# Substitutions in a minibinder against a cyanobacterial DUF6883 protein

A tyrosine on a strand of the target, with lysines and aliphatic side chains around it, lay beneath the third helix of a 75-residue minibinder. The target was a DUF6883 domain-containing protein from Cyanobacteriota. All structures and binding effects described here were computed, and none was measured.

Target sequence: MKLPNGHLADLGNKIEEYSLNLNHQAGKNKAILFASKLGITLENAELLKQALKEAAINEDVIIQKTNEYGTHYNMKFWLQTEVGESLILAAWIIRSGETFPRLTNCYPVKK

Starting binder sequence: RKEKKKRKRKIIEDLYERFLELAEEYEKGSPAMVEKFFQEFLDSVDDVDDEEELFDLGEQFVANFRIFLEELEDD

Structure prediction before any mutation:
């Protein structure tokens, strides 16, 4: 299935705050992987943001769960850059009472 | 308030289940690893009451655990 209202996807601050933030204790491992596998850092973060916006429209998702906070979706898509390539996991939520997806997590995975 | 404590406990319980599922997805995953990594999460959020912050940190620790399991399997 496709992410509902994927054209309205909101990335918030998750990419800069966590995924690409080498100074965040809990998030730095993701930033290390983005840099080493794909050459993506805060300096070229727009590359990842654009890939996520396109993936939100075009890629398939699965429902991970539905709870009192909303419906949670997992997405995996392949991303290639001049440095390399990796499978990317992007997690989204459509909050209860809202109609658009918000990014909750994004990081490279092997499977 | 009791409802806020109940919501935090529910979020933590749901996250624990995610850690167990992750450990089962990987051949070298084990319950001992879940206990260790989940305790680190619990310590990190002991004084966190904001639900959105709790969810955000939970997502980071899920990612950290999956990265660990993938590295263990590979090499």
């Amino acid at each position: 299935m496709k992410l509902p209202n994927g054209h309205l996807a909101d990335l918030g601050n998750k990419i800069e705050e966590y995924s690409l933030n080498l100074n965040h204790q809990a998030g730095k491992n993701k930033a290390i992987l983005f840099a080493s596998k794909l050459g993506i850092t805060l300096e070229n973060a727009e590359l990842l943001k654009q890939a996520l916006k396109e993936a939100a429209i075009n890629e398939d998702v699965i429902i991970q769960k539905t709870n009192e906070y909303g419906t949670h979706y997992n997405m995996k898509f392949w991303l290639q850059t001049e440095v390399g390539e990796s499978l990317i996991l992007a997690a989204w939520i459509i909050r209860s009472g809202e109609t658009f997806p918000r990014l909750t997590n994004c990081y490279p995975v092997k499977k | 308030r009791k409802e806020k404590k109940k919501r935090k406990r529910k979020i933590i319980e749901d996250l624990y289940e995610r850690f167990l599922e992750l450990a089962e997805e990987y051949e070298k995953g084990s319950p001992a690893m879940v206990e260790k990594f989940f305790q680190e999460f619990l310590d990190s959020v002991d004084d966190v009451d904001d639900e959105e912050e709790l969810f955000d940190l939970g997502e980071q620790f899920v990612a950290n655990f999956r990265i660990f399991l993938e590295e263990l399997e590979d090499d």

That tyrosine was target Tyr107. Binder helix 3 ran across it, from target Arg95 at one end to Lys110 at the other, while helix 1 lay beside target Lys65 and Tyr69. Each design was made from, and compared with, the best one so far, called the incumbent.

## 1. E51G+F55L+E59Q

The predicted grip of the E51G+F55L+E59Q variant on the target loosened sharply. In binder helix 3, Gly51 lost a marginal contact with target Tyr69, against which Leu55 still rested. Binder Gln59 kept the backbone hydrogen bond to target Asn105 but no longer packed against Thr104 and Asn105. Poorer packing and a helix-weakening glycine may both have contributed. The starting design remained the incumbent.

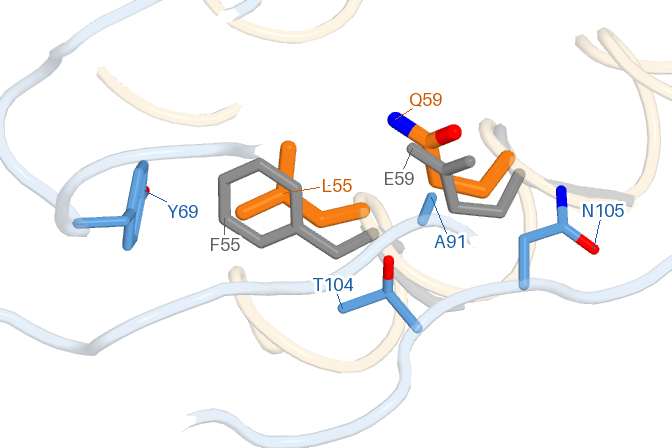
E59Q and F55L near target Tyr69, Thr104 and Asn105, with old side chains in gray, new ones in orange and target residues in blue. The close-ups each come from a single predicted structure, whose polar contacts are dashed; the description keeps to bonds found in a majority of the models.

## 2. E51R+E52A+E59A

In the E51R+E52A+E59A variant, the computed bond with the target was far weaker than in the incumbent. The complex could not be modelled reliably, so the new contacts were unknown. Alanine could not reproduce binder Glu52's salt bridge to target Arg95 and probably lacked the reach of binder Glu59 toward target Thor104 and Asn105, but neither loss was tested alone.

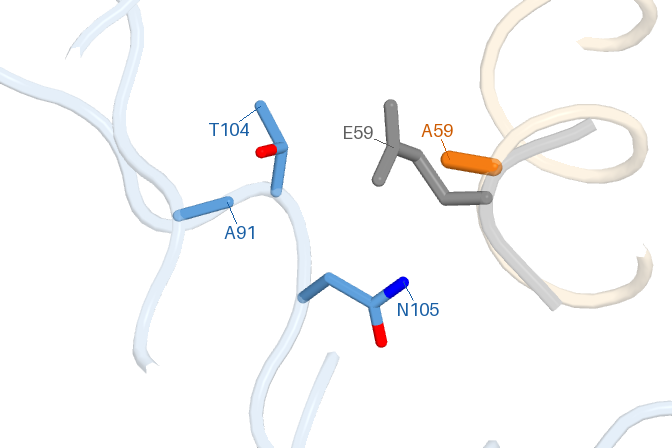
E59A with target Ala91, Thr104 and Asn105.

## 3. K10N+E21D

After K10N+E21D, the binder was expected to bind much as before, and the incumbent stayed. Both positions lay on helix 1, at the rim of the interface. Binder Asn10 grazed target Glu68 as the lysine had, while the shorter Asp21 lost a faint contact with target Gln64. Such glancing contacts apparently contributed little.

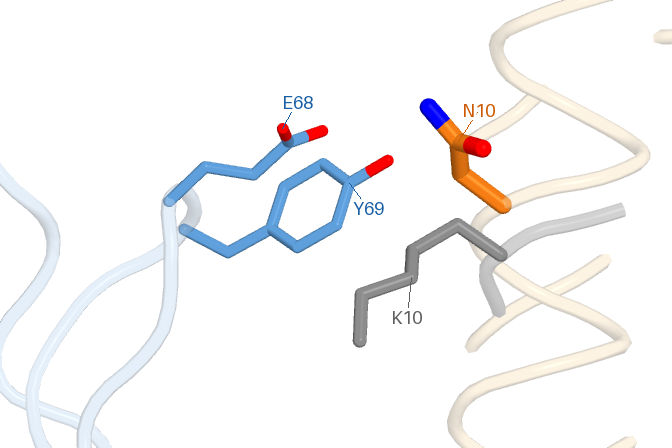
K10N beside target Glu68 and Tyr69.

## 4. R66H

The modelled grip of the R66H variant tightened, and it became the incumbent. On binder helix 3, Arg66 had lain against target Leu89, Tyr107 and Val109, with its positive charge close to target Lys76. Histidine kept the hydrogen bond and packing with Tyr107 but gave up the rest, and binder Phe55 lost its packing against target Tyr69. Because histidine is mostly neutral, relief of charge repulsion plausibly outweighed these losses.

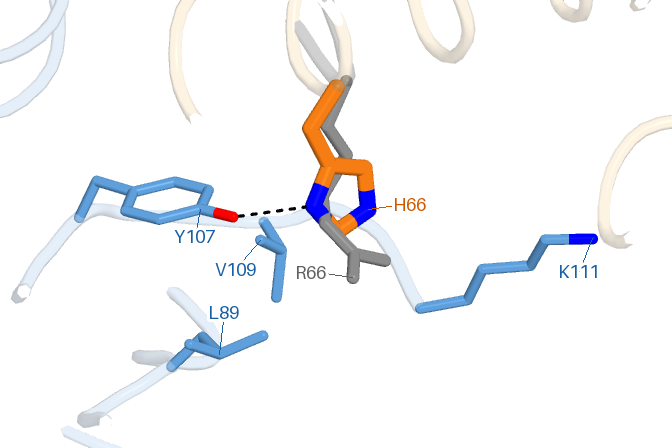
R66H among target Leu89, Tyr107 and Val109.

## 5. Q60N

In the Q60N variant, the predicted bond was stronger than in the incumbent, and the substitution was carried forward. Binder Asn60, midway along helix 3, met target Tyr18 and Ala26 and hydrogen-bonded to Lys30, just as glutamine had. Elsewhere, binder Asp56 gained a hydrogen bond to target Tyr18, binder His66 reached target Val109, and binder Phe55 shifted from target Thr104 to Tyr69. The shorter amide may have let the helix settle more favorably.

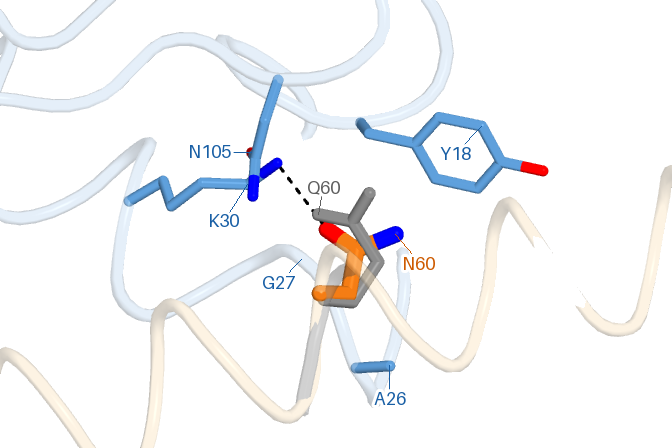
Q60N with target Tyr18, Ala26 and Lys30.

## 6. R7G+E25T+E52V

After R7G+E25T+E52V, the binder was expected to bind far more loosely, and the design was discarded. No dependable placement on the target emerged. In the incumbent, binder Arg7 had brushed target Tyr69, binder Glu25 had made a backbone hydrogen bond to target Lys111, and binder Glu52 had paired with target Arg95. Removal of that salt bridge was again a suspect, although glycine, threonine and valine also suit helices less well than the residues they replaced.

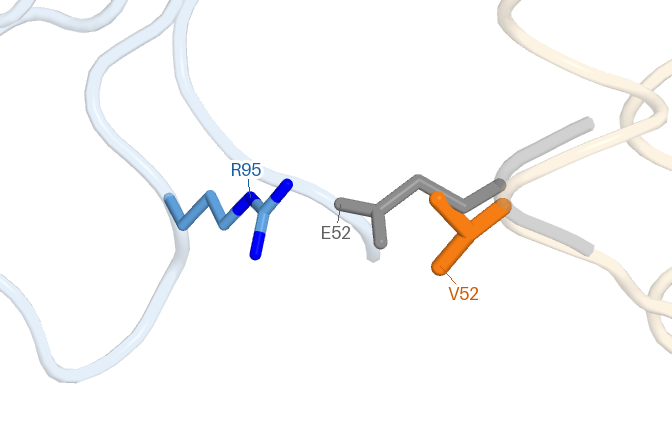
E52V opposite target Arg95.

## 7. R18K+E51R

The computed grip of the R18K+E51R variant neither tightened nor loosened appreciably, so neither substitution was kept. Binder Lys18 stayed in light contact with target Gln64, as did binder Arg51 with target Tyr69. A new salt bridge between binder Glu17 and target Lys65 may have been offset by lost packing between binder His66 and target Val109.

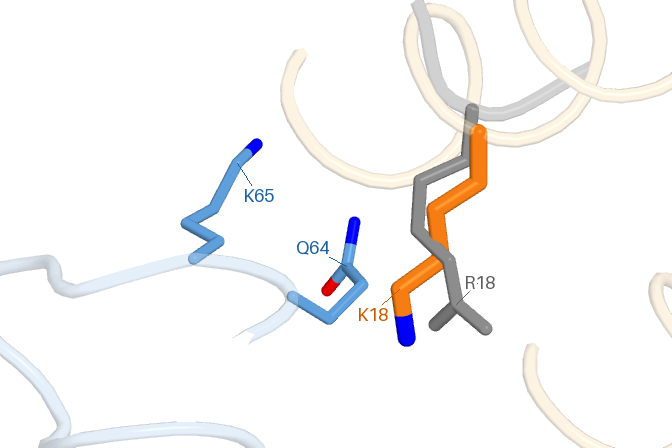
R18K near target Gln64 and Lys65.

## 8. I11A+E70L

In the I11A+E70L variant, the modelled bond was much weaker than in the incumbent. On binder helix 1, Ala11 no longer reached target Tyr69. On helix 3, Leu70 still lay against target Val109 and Lys110 but could not accept the hydrogen bonds that glutamate had taken from the backbone of Lys110 and Lys111. Binder Glu25 and His66 also lost contacts at that end of the target. New contacts between binder Glu51 and target Tyr69 evidently did not compensate.

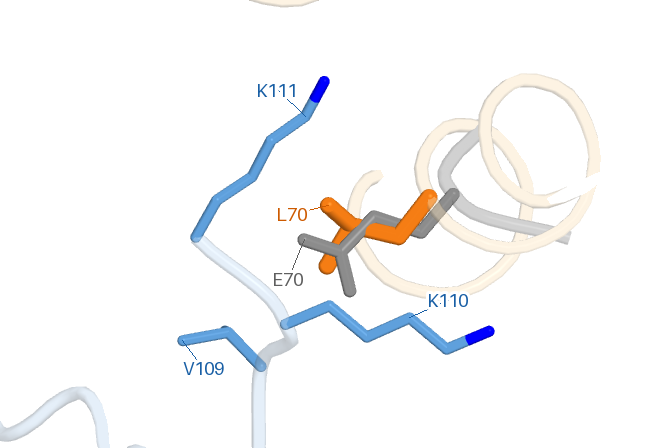
E70L with target Val109, Lys110 and Lys111.

## 9. I67V

After I67V, the binder was predicted to bind more loosely, and isoleucine was retained. From binder helix 3, Ile67 had spanned target Asn29 and Leu33, whereas valine reached only Leu33. Binder Glu25 and Tyr26 also lost their hold on target Lys111, and binder His66 its hold on target Val109. The extra carbon of isoleucine seemed to help fill the space against the target helix.

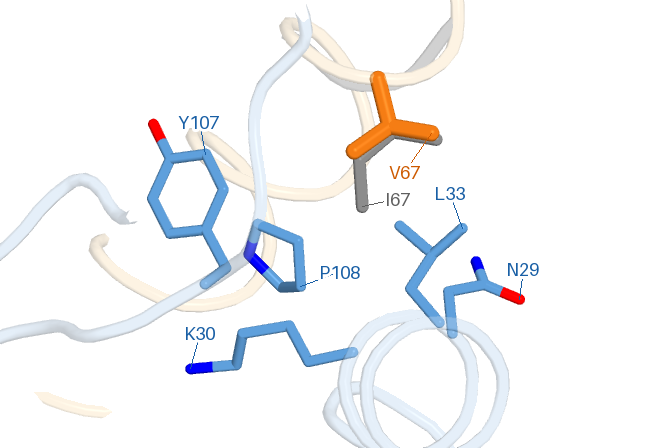
I67V among target Asn29, Lys30, Leu33 and Tyr107.

## 10. F55M

The predicted grip of the F55M variant was essentially unchanged, and the incumbent stood. Binder Met55, early in helix 3, rested against target Tyr69 as phenylalanine had. A flexible hydrophobic side chain apparently served about as well here as an aromatic ring.

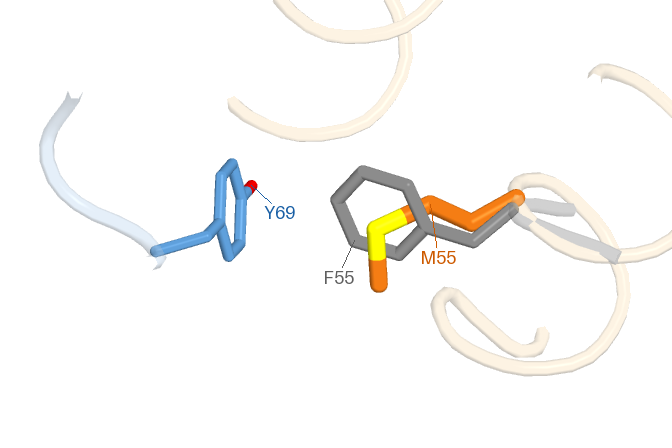
F55M beside target Tyr69.

## 11. E70F

In the E70F variant, the computed bond was weaker than in the incumbent. Binder Phe70 kept the packing against target Val109 and Lys110 and added Leu33, but lost the hydrogen bonds to the backbone of target Lys110 and Lys111. This single substitution suggested that a carboxylate satisfying those backbone groups was worth more than extra hydrophobic contact.

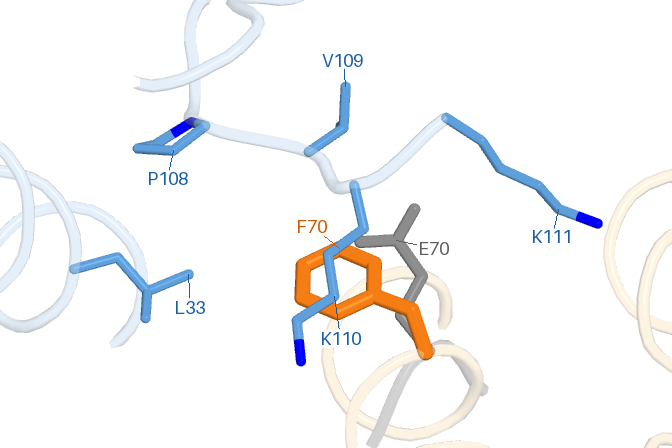
E70F with target Leu33, Val109, Lys110 and Lys111.

## 12. D14E+D75Q

After D14E+D75Q, the binder was expected to bind more tightly, and both substitutions entered the incumbent. On binder helix 1, Asp14 had scarcely reached target Lys65 and Asn67. Glutamate, longer by a methylene, formed a salt bridge with the former and a hydrogen bond with the latter, although binder His66 slipped off target Val109. Binder residue 75 had no lasting contact in either form, making D14E the likelier contributor, though it was not tested alone.

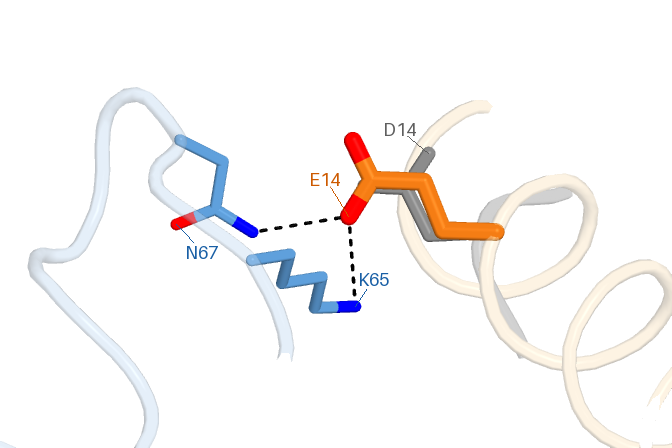
D14E near target Lys65 and Asn67.

## 13. E59Y+A63G

The modelled grip of the E59Y+A63G variant loosened greatly. Binder Tyr59 kept the backbone hydrogen bond to target Asn105 but packed only against Thr104. Binder Ala63 had nestled against target Lys30 and Tyr107, whereas glycine merely skimmed Asn105 and Tyr107. Hydrogen bonds to target Tyr18, Asn29 and Lys111 disappeared, despite new polar contacts from binder Glu21. Glycine might have left a gap and softened helix 3, but this design could not separate the substitutions.

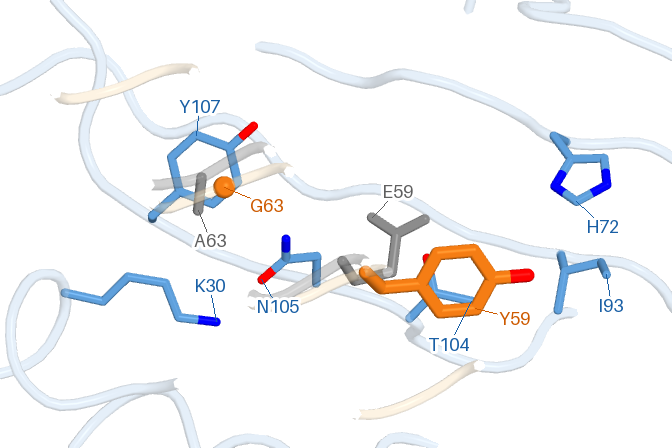
E59Y and A63G with target Lys30, Thr104, Asn105 and Tyr107.

## 14. E59Y

In the E59Y variant, the predicted bond was about as strong as in the incumbent, which was retained. Like glutamate, binder Tyr59 lay against target Thr104 and Asn105 and kept the backbone hydrogen bond, so a charge there seemed dispensable. Binder Glu21 engaged target Gln64 and Lys65, while hydrogen bonds to target Tyr18 and Lys111 were lost. The comparison implicated A63G in the large loss of design 13.

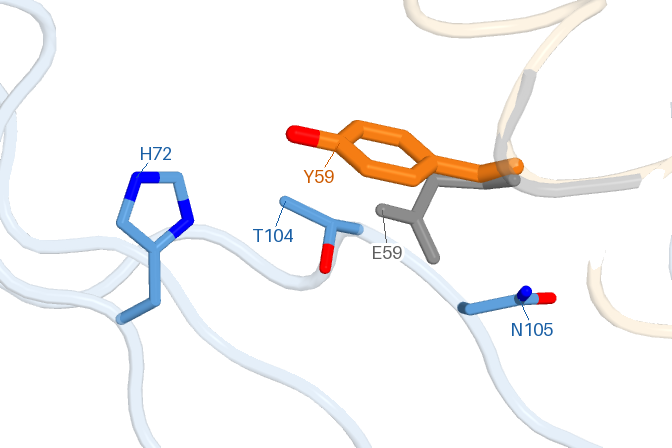
E59Y beside target His72, Thr104 and Asn105.

## 15. Y26T+L57S

After Y26T+L57S, the binder was predicted to hold the target more loosely. Tyr26, in a binder loop, had leaned on target Lys111, and Leu57, in binder helix 3, had grazed target His24 and Ala26. Neither smaller replacement kept a persistent contact, and helix 3 both gained and lost interactions elsewhere. Lost packing or a less stable helix could have accounted for the decline.

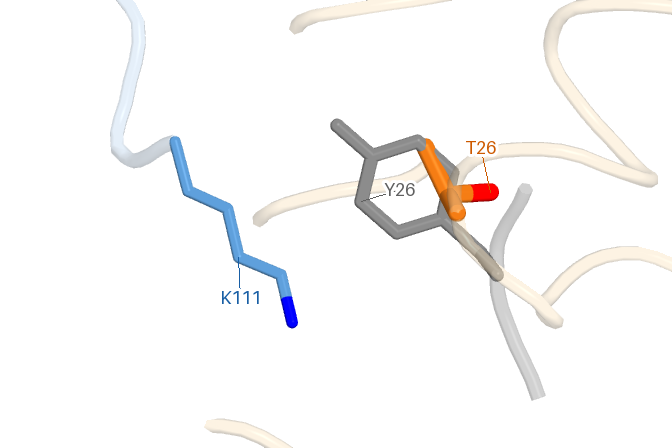
Y26T next to target Lys111.

## 16. V45I

The computed grip of the V45I variant neither tightened nor loosened, and valine stayed. Binder position 45 lay in helix 2, where neither residue engaged the target, consistent with a conservative change outside the interface.

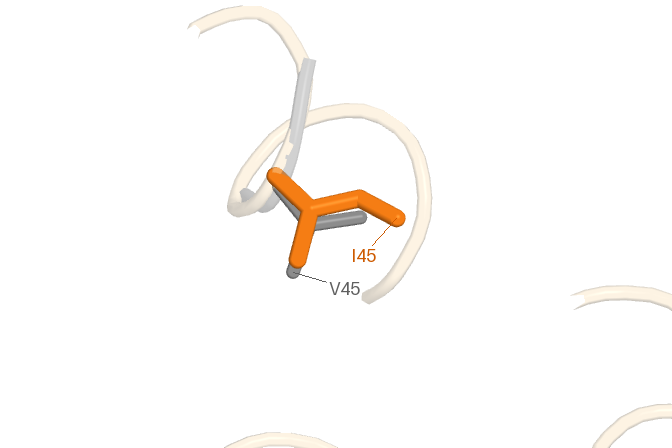
V45I, with no target residue close enough to be drawn.

## 17. R18E+E59Y+A63G

In the R18E+E59Y+A63G variant, the modelled bond was far weaker than in the incumbent. Binder Glu18 gained a hydrogen bond to target Gln64 and a salt bridge to Lys65. However, binder Gly63 again lacked alanine's packing against target Lys30 and Tyr107, and binder Tyr59 lost its packing against target Asn105. Contacts with target Tyr18 and Lys111 were also lost. The gains on helix 1 apparently could not offset a poorer fit at the center of helix 3.

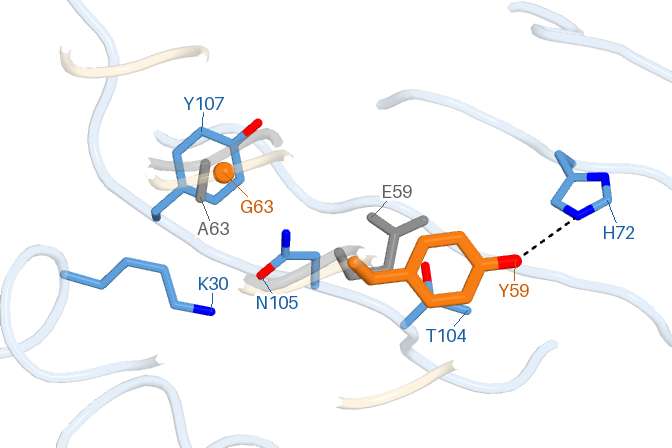
E59Y and A63G among target Lys30, His72, Thor104, Asn105 and Tyr107.

## 18. R1N+R18E+E59Y

After R1N+R18E+E59Y, the binder was expected to bind more tightly, and this design became the incumbent. Binder Arg18 had only brushed target Gln64 and the like-charged Lys65, whereas glutamate hydrogen-bonded to the first and formed a salt bridge with the second. With Ala63 present, binder Tyr59 packed against target Thr104 and Asn105. Binder Glu14 also met target Tyr69, although hydrogen bonds to target Tyr18 and Lys111 were lost. Since binder Asn1 made no stable contact and E59Y alone had been neutral, the charge reversal was the most plausible source of the gain.

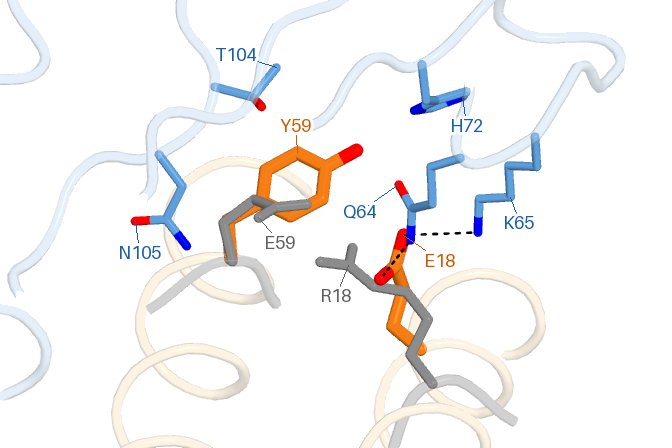
E59Y and R18E with target Gln64, Lys65, Thr104 and Asn105.

## 19. E52D+N60A+A63G

The predicted grip of the E52D+N60A+A63G variant loosened sharply. Binder Asp52 preserved the salt bridge to target Arg95. Binder Ala60 still met target Tyr18 and Ala26 but could not hydrogen-bond to Lys30, and binder Gly63 made only glancing contacts. Binder Asn64 also let go of target Asn29. The result matched the other Gly63 designs, although the share of each substitution was unresolved.

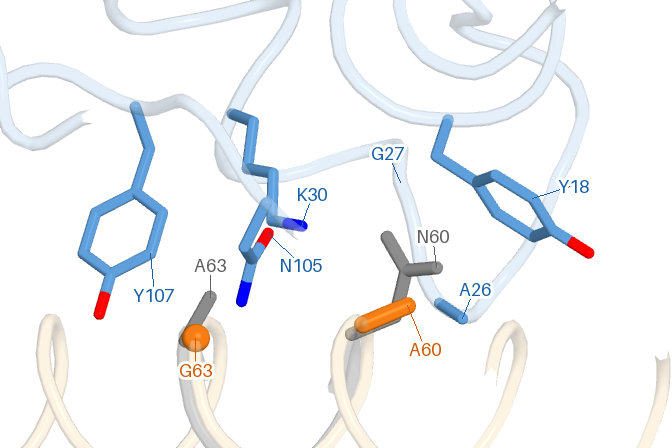
N60A and A63G near target Tyr18, Ala26, Lys30 and Tyr107.

## The final design and what the target favored

Design 18 was the best overall and was predicted to bind far better than the starting design. It carried R1N+D14E+R18E+E59Y+Q60N+R66H+D75Q.

Final binder sequence: NKEKKKRKRKIIEELYEEFLELAEEYEKGSPAMVEKFFQEFLDSVDDVDDEEELFDLGYNFVANFHIFLEELEDQ

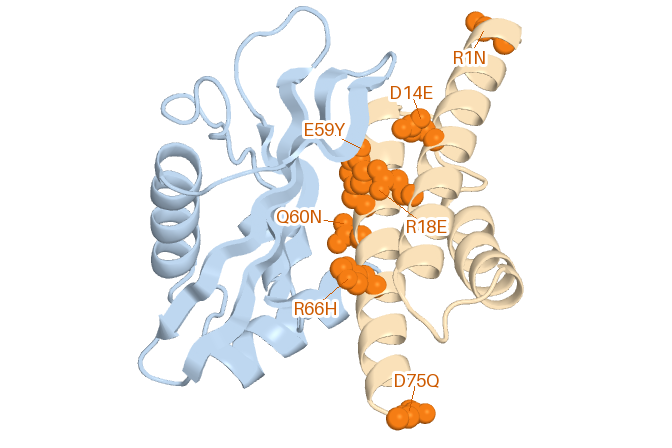
The final complex, with the target in pale blue, the binder in pale orange and side chains that differ from the start as orange spheres.

The predictions favored a closely fitted helix 3. At its center, they preferred binder Ala63 against target Lys30 and Tyr107, the short amide of binder Asn60 bonded to target Lys30, and binder Ile67 across target Asn29 and Leu33. Histidine outperformed arginine at binder position 66, beside target Tyr107. Binder position 55 accepted phenylalanine or methionine, and position 59 glutamate or tyrosine. Binder Asp56, Phe61, Asn64 and Asp74 also formed part of the interface but were never varied.

Around this center, the predictions favored acidic side chains able to reach their partners: binder Glu14 and Glu18 toward target Lys65, and binder Glu70 toward the backbone of target Lys110 and Lys111. An acid at binder position 52 facing target Arg95, and binder Ile11 against target Tyr69, also appeared worth keeping. Of these positions, only 70 was varied alone.

The changes to avoid, by these predictions, were glycine at binder position 63, a smaller side chain at 67, a hydrophobic residue at 70, and probably positive charge near target Lys65 or Lys76.